Tuning an antibody Fv against a KTSC domain-containing protein

The starting design is an antibody Fv, a pair of heavy-chain and light-chain variable domains, with no reliably predicted placement on its target, a KTSC domain-containing protein from Bacteroidota. All structures and binding effects described here are computed predictions, not experimental measurements.

Target sequence: MKNLLFILLFPLLSCQGQDCSKLPATFQSYDQAVELVRSSEFKIDETVNTSKSSWIRGAEYYSCDGITGFFILTTDKQDYIYRDMPVEIWDGFKNADSFGSYYNSHIKGKWLMEL

Starting design: VH: EVQLQQSGPELVQPGASVKISCKTSGYSFSIGTMHWVKQSHGKSLEWIGGIRVYFDEASYKQSFKDKATLTVDKSSSTAYMELNSLTSEDSAVYYCATKKLRYWGQGTLVTVSA VL: DILLTQSPAILSVSPGERVSFSCRASQSVNRYLHWFQQRINGSPRLLIEYANKLKSGIPSRFSGSGSGTDFTLTINSVESEDIADYYCQQGLDRPYTFGSGTKLEIK

Predicted complex (target, then binder):
Amino acid sequence: MKNLLFILLFPLLSCQGQDCSKLPATFQSYDQAVELVRSSEFKIDETVNTSKSSWIRGAEYYSCDGITGFFILTTDKQDYIYRDMPVEIWDGFKNADSFGSYYNSHIKGKWLMEL
Amino acid sequence: EVQLQQSGPELVQPGASVKISCKTSGYSFSIGTMHWVKQSHGKSLEWIGGIRVYFDEASYKQSFKDKATLTVDKSSSTAYMELNSLTSEDSAVYYCATKKLRYWGQGTLVTVSA
Amino acid sequence: DILLTQSPAILSVSPGERVSFSCRASQSVNRYLHWFQQRINGSPRLLIEYANKLKSGIPSRFSGSGSGTDFTLTINSVESEDIADYYCQQGLDRPYTFGSGTKLEIK
């Protein structure tokens, strides 16, 4: 059996033509990443009301495949962007009694985007 | 170029139903959300609801939950809104809009006459 | 529902004047506040996103400021083509809501 035939018969499939599939694999800056993510179309595009939080001023989640995605956390000082965050972690965050406690326990120190 | 082309004006009797179409082109319809907005004459804009096309999942402002039905036809890249049990208070221009309200249709005038 | 209160209802100014539009939210929307222009017989047109980010293709005489509950749209030198209704919109919480609008008139 020739391995070449199996390779040729199983093309790698991605979400070709989806707006979010055109995002670069790496970003030149955190500001560019936030701008490009916010301006792209995603399968999941959600924002949660964080007005009950003492320090979280915004929280957004964007997933191209519905499995992992970008998380944008807004504070008084800046936006922080995370990547490859599981949708289950986002679901937990948006339903948390305390957004700050959930962030510290489940998100902090994980998935922060590296340039 | 993103384009949203809505169906033409409707003049209807009280109690009837109407179905407005919004045909799209120039973007990935299947992964976006289509929003619908009402504007009564001389009044502000009012969000009716939105449909997440990929999931075929609609959500509505409470006051429109029993009034409007949002659907999509993915094969024709067309979104629809049906309004039922029309009254004179439903007379308005209705818009479709997508990509976080960046792109809007031209509007569809619905007039409900006595 | 988050109520957006726009004031005044009507602004009447001469060409070249600086004008400001006010929008107040009934609860914090942080910076998820957007501004739209609607000319007579036209569809709404997005001007400003996220309180202060000017949309590509919008003239630089338009600017936005504010966060939380108090927001301002400014035209630093009004032109005749700016005759329109202006609406703020919050995109933070469902249902999305619009302000009642401010009509800009040119004397």
């Amino acid at each position: 059996m020739k391995n070449l035939l199996f390779i040729l018969l199983f093309p790698l499939l991605s979400c070709q033509g989806q707006d979010c599939s055109k995002l670069p694999a790496t970003f030149q800056s955190y500001d560019q990443a936030v701008e490009l993510v916010r301006s792209s179309e995603f399968k999941i595009d959600e924002t949660v009301n964080t007005s009950k939080s003492s320090w979280i001023r915004g929280a957004e989640y964007y997933s191209c495949d519905g499995i992992t995605g970008f998380f944008i956390l807004t504070t008084d000082k800046q936006d922080y962007i995370y990547r490859d965050m599981p949708v289950e972690i986002w679901d937990g965050f948006k339903n948390a009694d305390s957004f700050g406690s959930y962030y510290n326990s489940h998100i902090k120190g994980k998935w922060l985007m590296e340039l | 170029e993103v384009q949203l082309q809505q169906s033409g004006p409707e003049l209807v009797q009280p109690g009837a139903s109407v179905k407005i179409s919004c045909k799209t082109s120039g973007y990935s319809f299947s992964i976006g959300t289509m929003h619908w907005v009402k504007q009564s004459h001389g009044k502000s804009l009012e969000w009716i609801g939105g449909i997440r096309v990929y999931f075929d999942e609609a959500s509505y402002k409470q006051s429109f939950k029993d009034k409007a039905t949002l659907t999509v036809d993915k094969s024709s890249s067309t979104a629809y809104m049906e309004l039922n049990s029309l009254t004179s208070e439903d007379s308005a221009v209705y818009y479709c809009a997508t990509k976080k309200l960046r792109y809007w249709g031209q509007g569809t005038l619905v007039t409900v006459s006595a | 529902d988050i109520l957006l209160t726009q004031s005044p209802a009507i602004l009447s100014v001469s060409p070249g004047e600086r004008v400001s539009f006010s929008c107040r939210a009934s609860q914090s929307v942080n910076r998820y506040l957007h501004w739209f222009q609607q000319r007579i017989n036209g569809s709404p047109r997005l001007l400003i996103e996220y309180a202060n980010k000017l949309k590509s293709g919008i003239p630089s005489r338009f600017s936005g400021s504010g966060s939380g509950t108090d927001f301002t749209l400014t035209i630093n030198s009004v032109e005749s083509e700016d005759i329109a209704d202006y609406y703020c919109q919050q995109g933070l919480d469902r249902p999305y809501t619009f302000g009642s609008g401010t009509k800009l008139e040119i004397k």

Residues are numbered sequentially along each chain, without antibody-specific numbering. Each trial mutates the reference, the best design so far, and its mutations are kept only if it becomes the new reference.

In trial 1, with heavy-chain I31V+K99T and light-chain Y50E in place, the binder is predicted to underperform the reference. These mutations shorten a hydrophobic side chain in CDR-H1, remove a positive charge from CDR-H3 and add a negative one to CDR-L2. Neither design docks convincingly, so contacts cannot explain the difference.

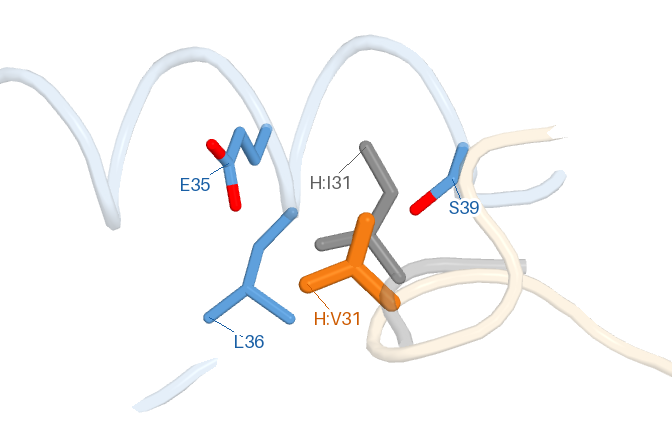
Heavy-chain I31V near target Glu35, Leu36 and Ser39, with the old binder laid onto the new pose (old side chain gray, new one orange, target blue). Here and below, any dashes link polar atoms that lie close in one sampled model; some don't hold up in repeat predictions, and the text doesn't count them.

If we introduce light-chain N30S in trial 2, we see tighter predicted binding. A well-defined pose emerges, in which this CDR-L1 serine lies against target Arg57 and hydrogen-bonds to its backbone. The small hydroxyl side chain may suit that backbone better than the amide of asparagine. This variant becomes the reference.

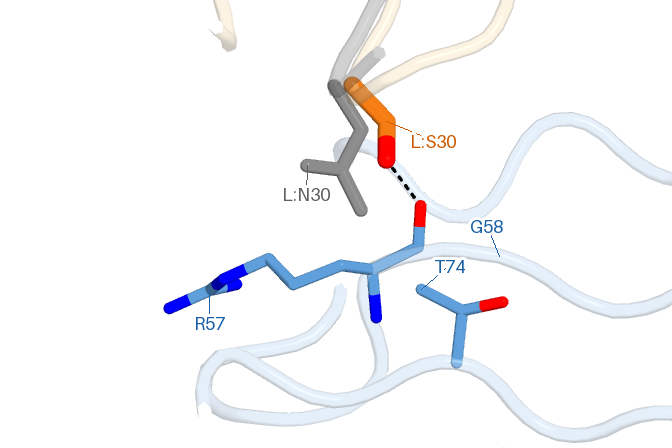
Light-chain N30S beside target Arg57, Gly58 and Thr74.

With light-chain Y32W in trial 3, predicted binding is much weaker than for the reference. In CDR-L1, Tyr32 rests on target strand residues Thr47, Gly58 and Glu60, hydrogen-bonding to Glu60 and the Ala59 backbone. Glycine has no side chain, so a ring can lie close to the strand. Tryptophan's double ring is probably too large for this space, and the pose becomes uncertain.

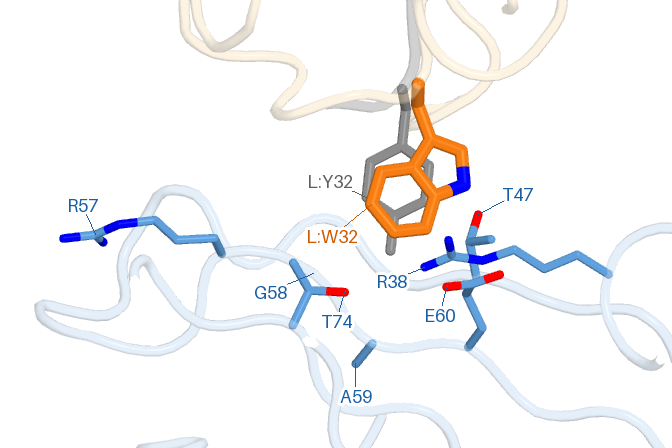
Light-chain Y32W among target Thr47, Gly58, Ala59 and Glu60.

Trial 4 combines heavy-chain K100D with light-chain Y32L+L92Y, and the binder is predicted to fall far short of the reference. In CDR-H3, Lys100 forms a salt bridge with target Asp45 and a hydrogen bond with Tyr62, so aspartate would set acid against acid. The light chain also loses its Tyr32 ring and gains bulk where Leu92 touches target Asn49. Any of these could explain the loss of a reliable pose.

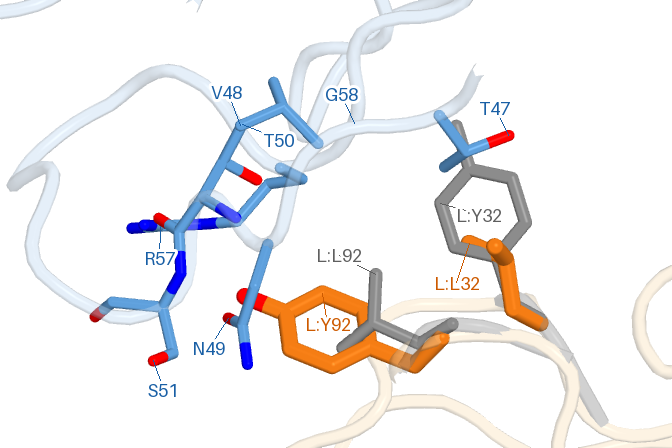
Light-chain Y32L+L92Y laid onto the earlier pose, near target Thr47, Asn49 and Gly58.

Introducing heavy-chain K99N+K100I and light-chain S30K in trial 5 gives much looser predicted binding. Heavy-chain Lys99 contacts target Glu41 and the Gln18 backbone in the reference. Isoleucine cannot replace the neighboring lysine's salt bridge to target Asp45, and light-chain Lys30 would bring positive charge toward target Arg57. The variant has no dependable placement, and the effects cannot be separated.

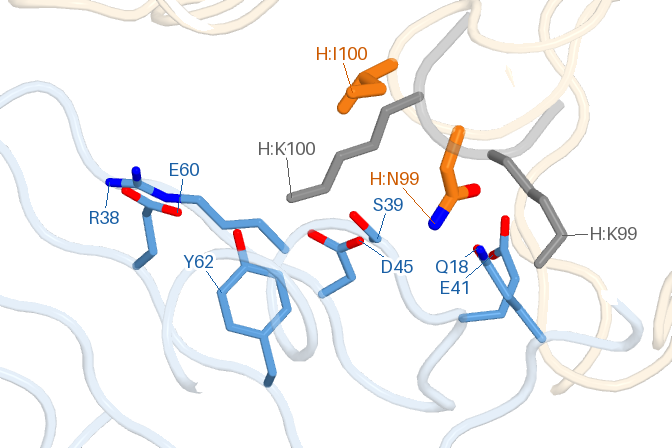
Heavy-chain K99N+K100I laid onto the earlier pose, near target Gln18, Glu41, Asp45 and Tyr62.

With heavy-chain G32D+T33R in trial 6, predicted binding is weaker than for the reference. Both original CDR-H1 residues graze target Glu41, and the glycine also brushes Phe42. Larger, charged replacements may crowd this edge or, in the case of aspartate, repel Glu41, but the pose is too uncertain to tell.

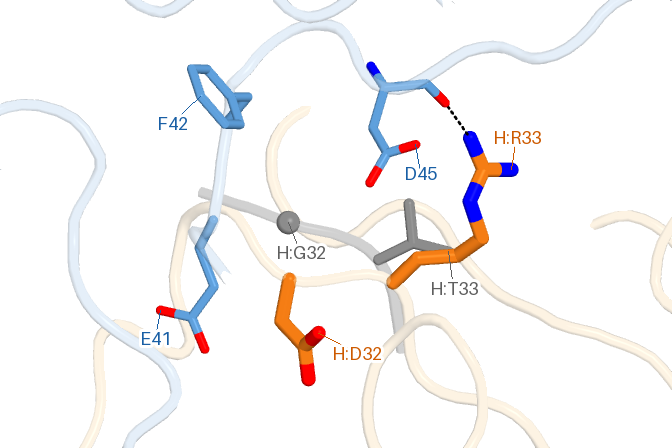
Heavy-chain G32D+T33R near target Glu41, Phe42 and Asp45.

In trial 7, the binder carrying heavy-chain S28R+F55Y and light-chain Y50I is predicted to underperform the reference by a wide margin. Three contacts are altered: heavy-chain Ser28 hydrogen-bonds to target Asp19, heavy-chain Phe55 rests on target Ile44, and light-chain Tyr50 lies against target Arg38. With no clear pose for the variant, no single mutation can be blamed.

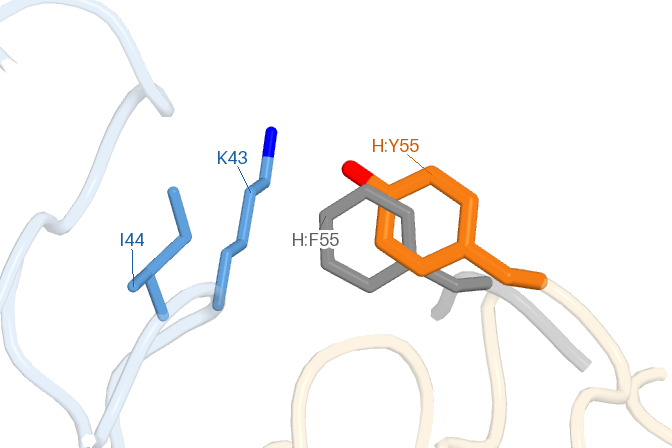
Heavy-chain F55Y laid onto the earlier pose, beside target Lys43 and Ile44.

If we introduce light-chain Y32R in trial 8, predicted binding loosens sharply. Arginine might seem a natural partner for target Glu60, yet the binder no longer settles in one place. A flexible, charged side chain apparently cannot replace a ring lying over target Thr47 and Gly58.

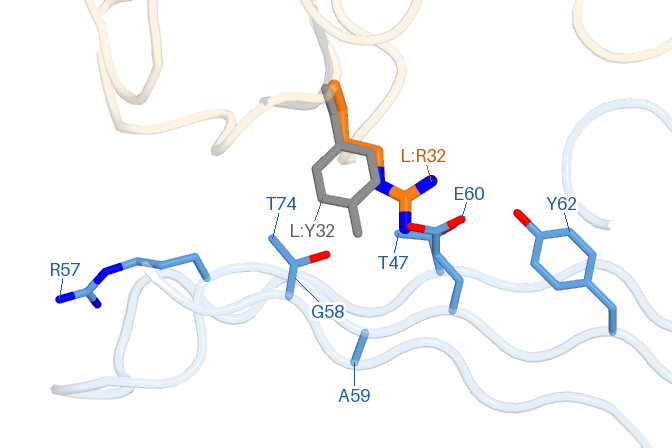
Light-chain Y32R laid onto the earlier pose, near target Thr47, Gly58 and Glu60.

With heavy-chain F55Y+K99S in trial 9, predicted binding is much stronger than for the reference. In CDR-H2, the ring's contact moves from target Ile44 to Lys43. Heavy-chain Ser99 hydrogen-bonds to target Glu41, giving up the lysine's link to the Gln18 backbone. Heavy-chain Tyr27 also gains a hydrogen bond to Glu41, while Ser28 now touches Glu41 and loses its bond to Asp19. A short side chain may let these groups gather around the carboxylate, although neither mutation is tested alone. Both enter the new reference.

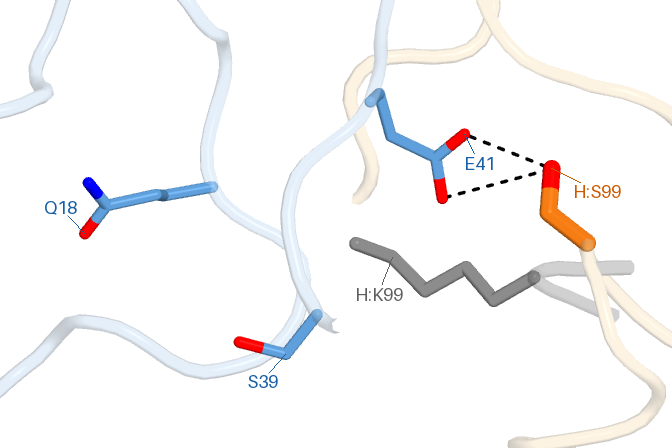
Heavy-chain K99S near target Gln18, Ser39 and Glu41.

Trial 10 brings in heavy-chain S28R+G32K+R102K, and the binder is predicted to do far worse than the reference. Heavy-chain Ser28 and Gly32 are small residues near target Glu41, while Arg102 forms a salt bridge with it and hydrogen-bonds to the Arg38 backbone. The pose becomes unreliable, perhaps because long side chains crowd the site or lysine cannot reproduce arginine's bonding geometry.

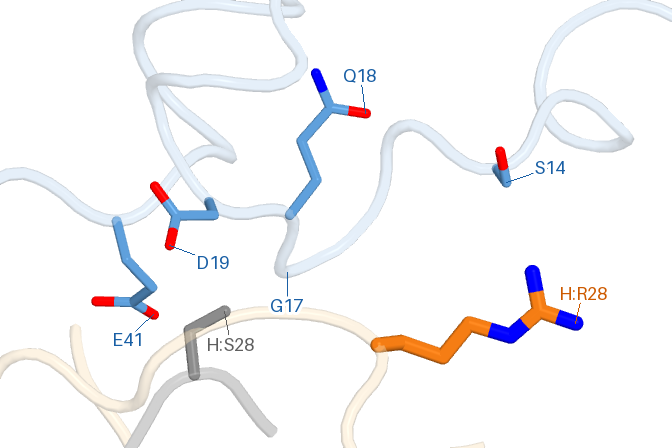
Heavy-chain S28R laid onto the earlier pose, near target Gly17, Asp19 and Glu41.

Introducing heavy-chain Y103R and light-chain Y32N+Y50E in trial 11 gives much looser predicted binding. The binder adopts a different pose. Light-chain Asn32 abandons the tyrosine's patch for the backbone of target Phe42 and Lys43. Light-chain Glu50 ends up near the like-charged target Asp45, where repulsion is likely, and the ring against Arg38 is gone. Heavy-chain Tyr103 only grazes target Gln16, and its replacement finds no lasting partner.

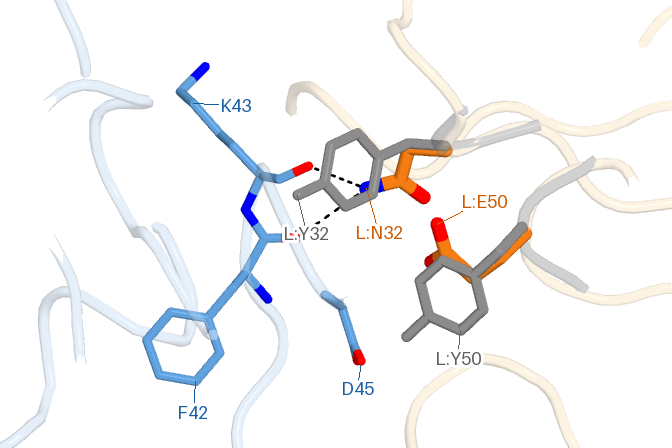
Light-chain Y32N+Y50E near target Phe42, Lys43 and Asp45, with the old binder laid onto the new pose.

With heavy-chain I31V+Y103R and light-chain S30R in trial 12, predicted binding is far weaker than for the reference, and docking is uncertain. Valine trims the heavy-chain isoleucine that lies against target Asp19 and Glu41, and arginine again replaces a lightly engaged tyrosine. Light-chain Arg30 might repel target Arg57, but that effect is not isolated.

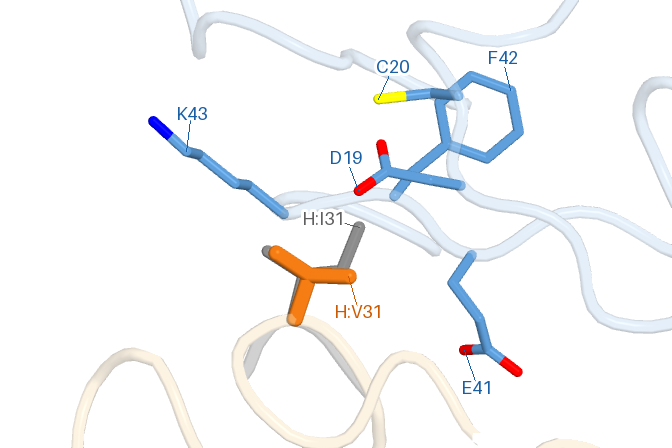
Heavy-chain I31V laid onto the earlier pose, near target Asp19, Glu41 and Lys43.

In trial 13, with heavy-chain G32T in place, the binder is predicted to match the reference. Where glycine only skims target Glu41, threonine presses against it and donates a hydrogen bond, and heavy-chain Ile31 gains contact with target Phe42. A small polar residue fits, but the added contacts bring no clear benefit, so glycine stays.

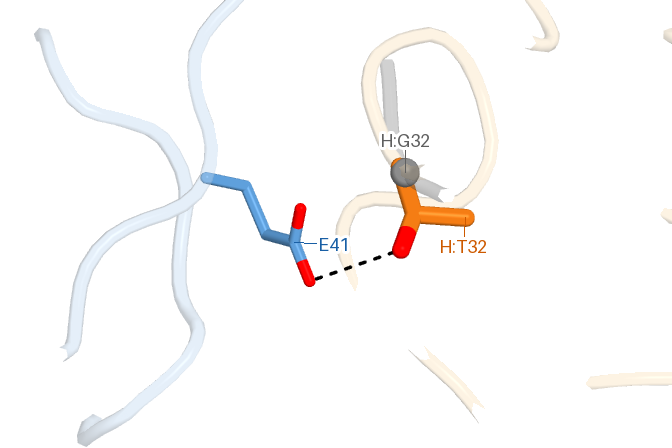
Heavy-chain G32T beside target Glu41.

If we introduce light-chain Y32F in trial 14, predicted binding holds steady. Phenylalanine loses the hydrogen bond to target Glu60 but still covers Thr47, Gly58 and Glu60, and light-chain Ser30 gains packing against target Arg57. Taken with the tryptophan and arginine results, this suggests that the six-membered ring matters more than its hydroxyl. The reference keeps tyrosine.

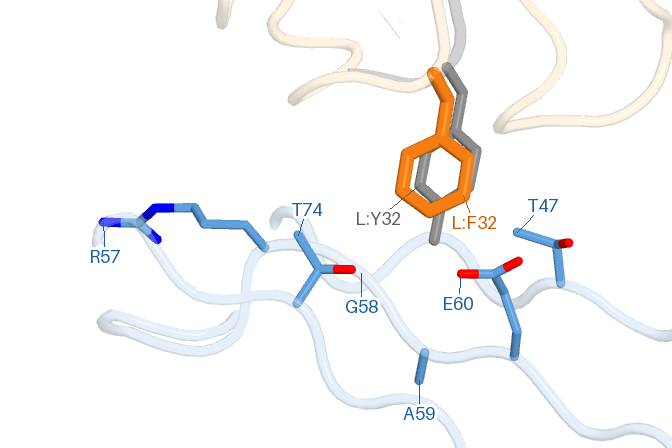
Light-chain Y32F against target Thr47, Gly58 and Glu60.

With light-chain S56A in trial 15, predicted binding is about the same as for the reference. Neither residue makes a persistent target contact from this CDR-L2 position, so the hydroxyl probably has little to contribute. The reference is unchanged.

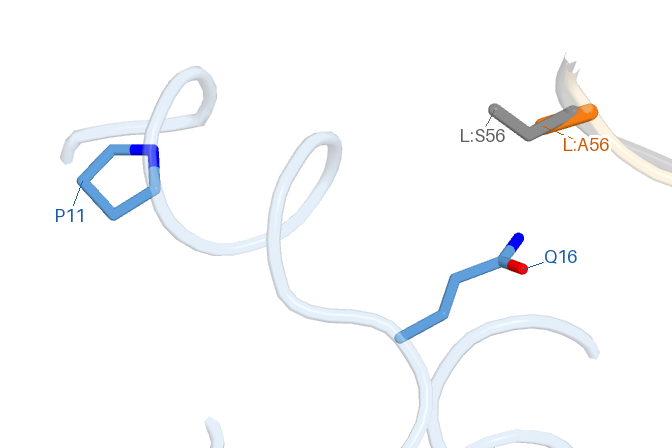
Light-chain S56A with target Pro11 and Gln16.

Trial 16 combines heavy-chain Y27F+S99R with light-chain S56N, and the binder is predicted to underperform the reference badly. Heavy-chain Arg99 replaces serine's hydrogen bond with salt bridges to target Glu41 and Asp45 and a bond to the Arg38 backbone. However, the pose shifts, and heavy-chain Phe27, lacking a hydroxyl, leaves Glu41 for target Gly17. Light-chain position 56 remains unengaged. The new salt bridges apparently do not compensate for disturbing the arrangement around Glu41.

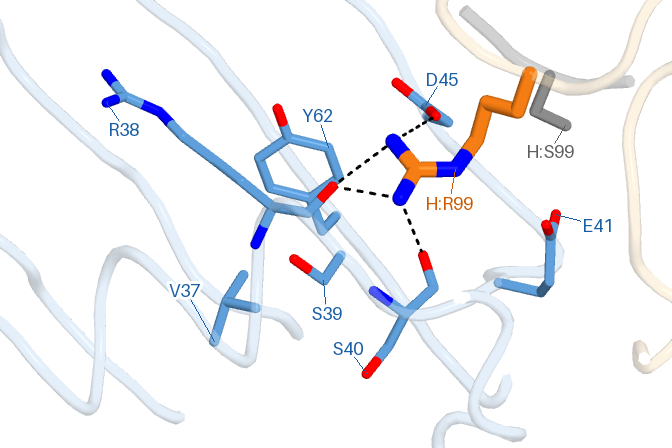
Heavy-chain S99R near target Arg38, Glu41 and Asp45.

Introducing heavy-chain R52M+Y54L in trial 17 gives looser predicted binding. In CDR-H2, Arg52 lightly touches target Lys43, Ile44 and Glu46, whereas methionine makes no stable contact. Leucine still meets Lys43, but without an aromatic face. Elsewhere, light-chain Lys53 gains a salt bridge to target Asp79, while light-chain Asp93 loses its hydrogen bond to target Asn49. Losing the charge near Glu46 or the ring on Lys43 may outweigh the gains.

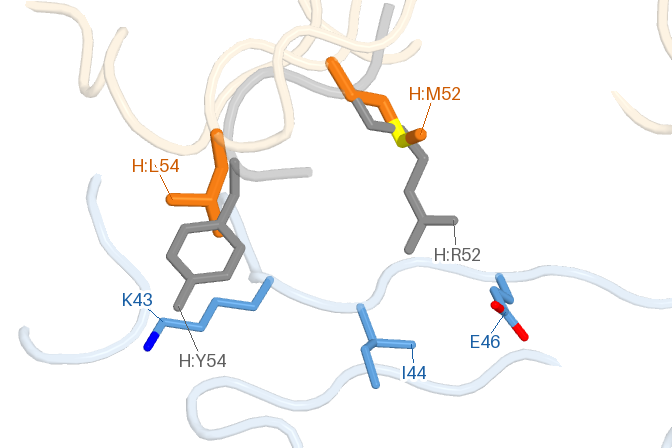
Heavy-chain R52M+Y54L near target Lys43, Ile44 and Glu46.

With light-chain S30Q+R94K+Y96W in trial 18, predicted binding is stronger than for the reference. Light-chain Gln30 keeps the hydrogen bond to the target Arg57 backbone and reaches Thr50, packing against it and bonding to its side chain and backbone. Light-chain Arg31 gains contact with target Thr74, and heavy-chain Ser28 with target Gln18. The two CDR-L3 positions make no sustained target contact before or after. Glutamine's reach is thus a plausible explanation, though indirect effects of the other mutations remain possible. All three are kept.

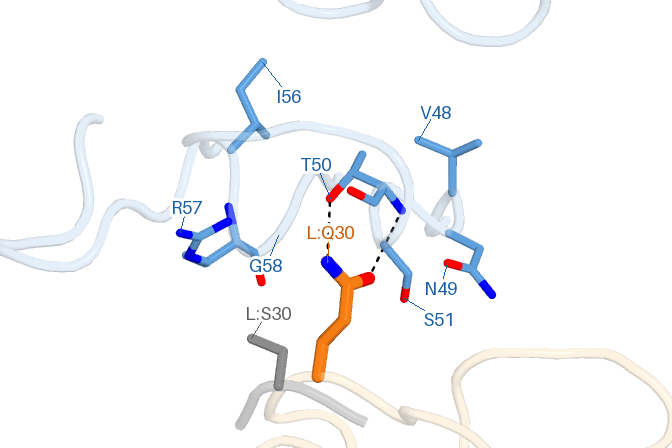
Light-chain S30Q near target Thr50, Ile56 and Arg57.

This variant is the best design overall, with a confidently modelled interface and far better predicted binding than the start. It carries heavy-chain F55Y+K99S and light-chain N30Q+R94K+Y96W.

Final design: VH: EVQLQQSGPELVQPGASVKISCKTSGYSFSIGTMHWVKQSHGKSLEWIGGIRVYYDEASYKQSFKDKATLTVDKSSSTAYMELNSLTSEDSAVYYCATSKLRYWGQGTLVTVSA VL: DILLTQSPAILSVSPGERVSFSCRASQSVQRYLHWFQQRINGSPRLLIEYANKLKSGIPSRFSGSGSGTDFTLTINSVESEDIADYYCQQGLDKPWTFGSGTKLEIK

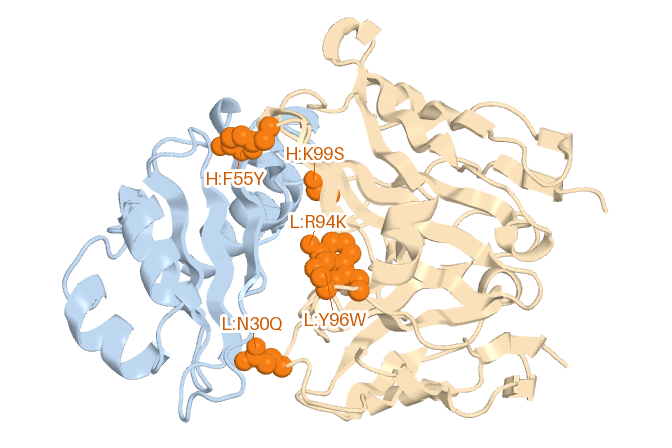
The final complex, with the target pale blue, the binder pale orange and side chains that differ from the start as orange spheres.

On the heavy chain, the predictions favor hydroxyl groups at Tyr27 and Ser99 bonding to target Glu41, a small Ser28 against the Gly17 to Asp19 loop, and Ile31 packed alongside. Lys100 and Arg52 pair with target Asp45 and Glu46, Arg102 bonds to the Arg38 backbone, and Tyr54 and Tyr55 lie against Lys43. Most of these preferences rest on modelled contacts and combined mutations.

On the light chain, the clearest predicted preferences are tyrosine or phenylalanine at position 32, over target Thr47, Gly58 and Glu60, and serine or glutamine at position 30, bonding to the target Arg57 backbone. Arg31 pairs with target Asp76, Tyr50 covers Arg38, and Leu92 and Asp93 meet Asn49.

The predictions disfavor tryptophan or arginine at light-chain position 32. Less conclusively, they argue against positive charge at light-chain position 30, acids near target Asp45, and long basic side chains crowding target Glu41, where compact hydrogen-bond donors appear to fit better.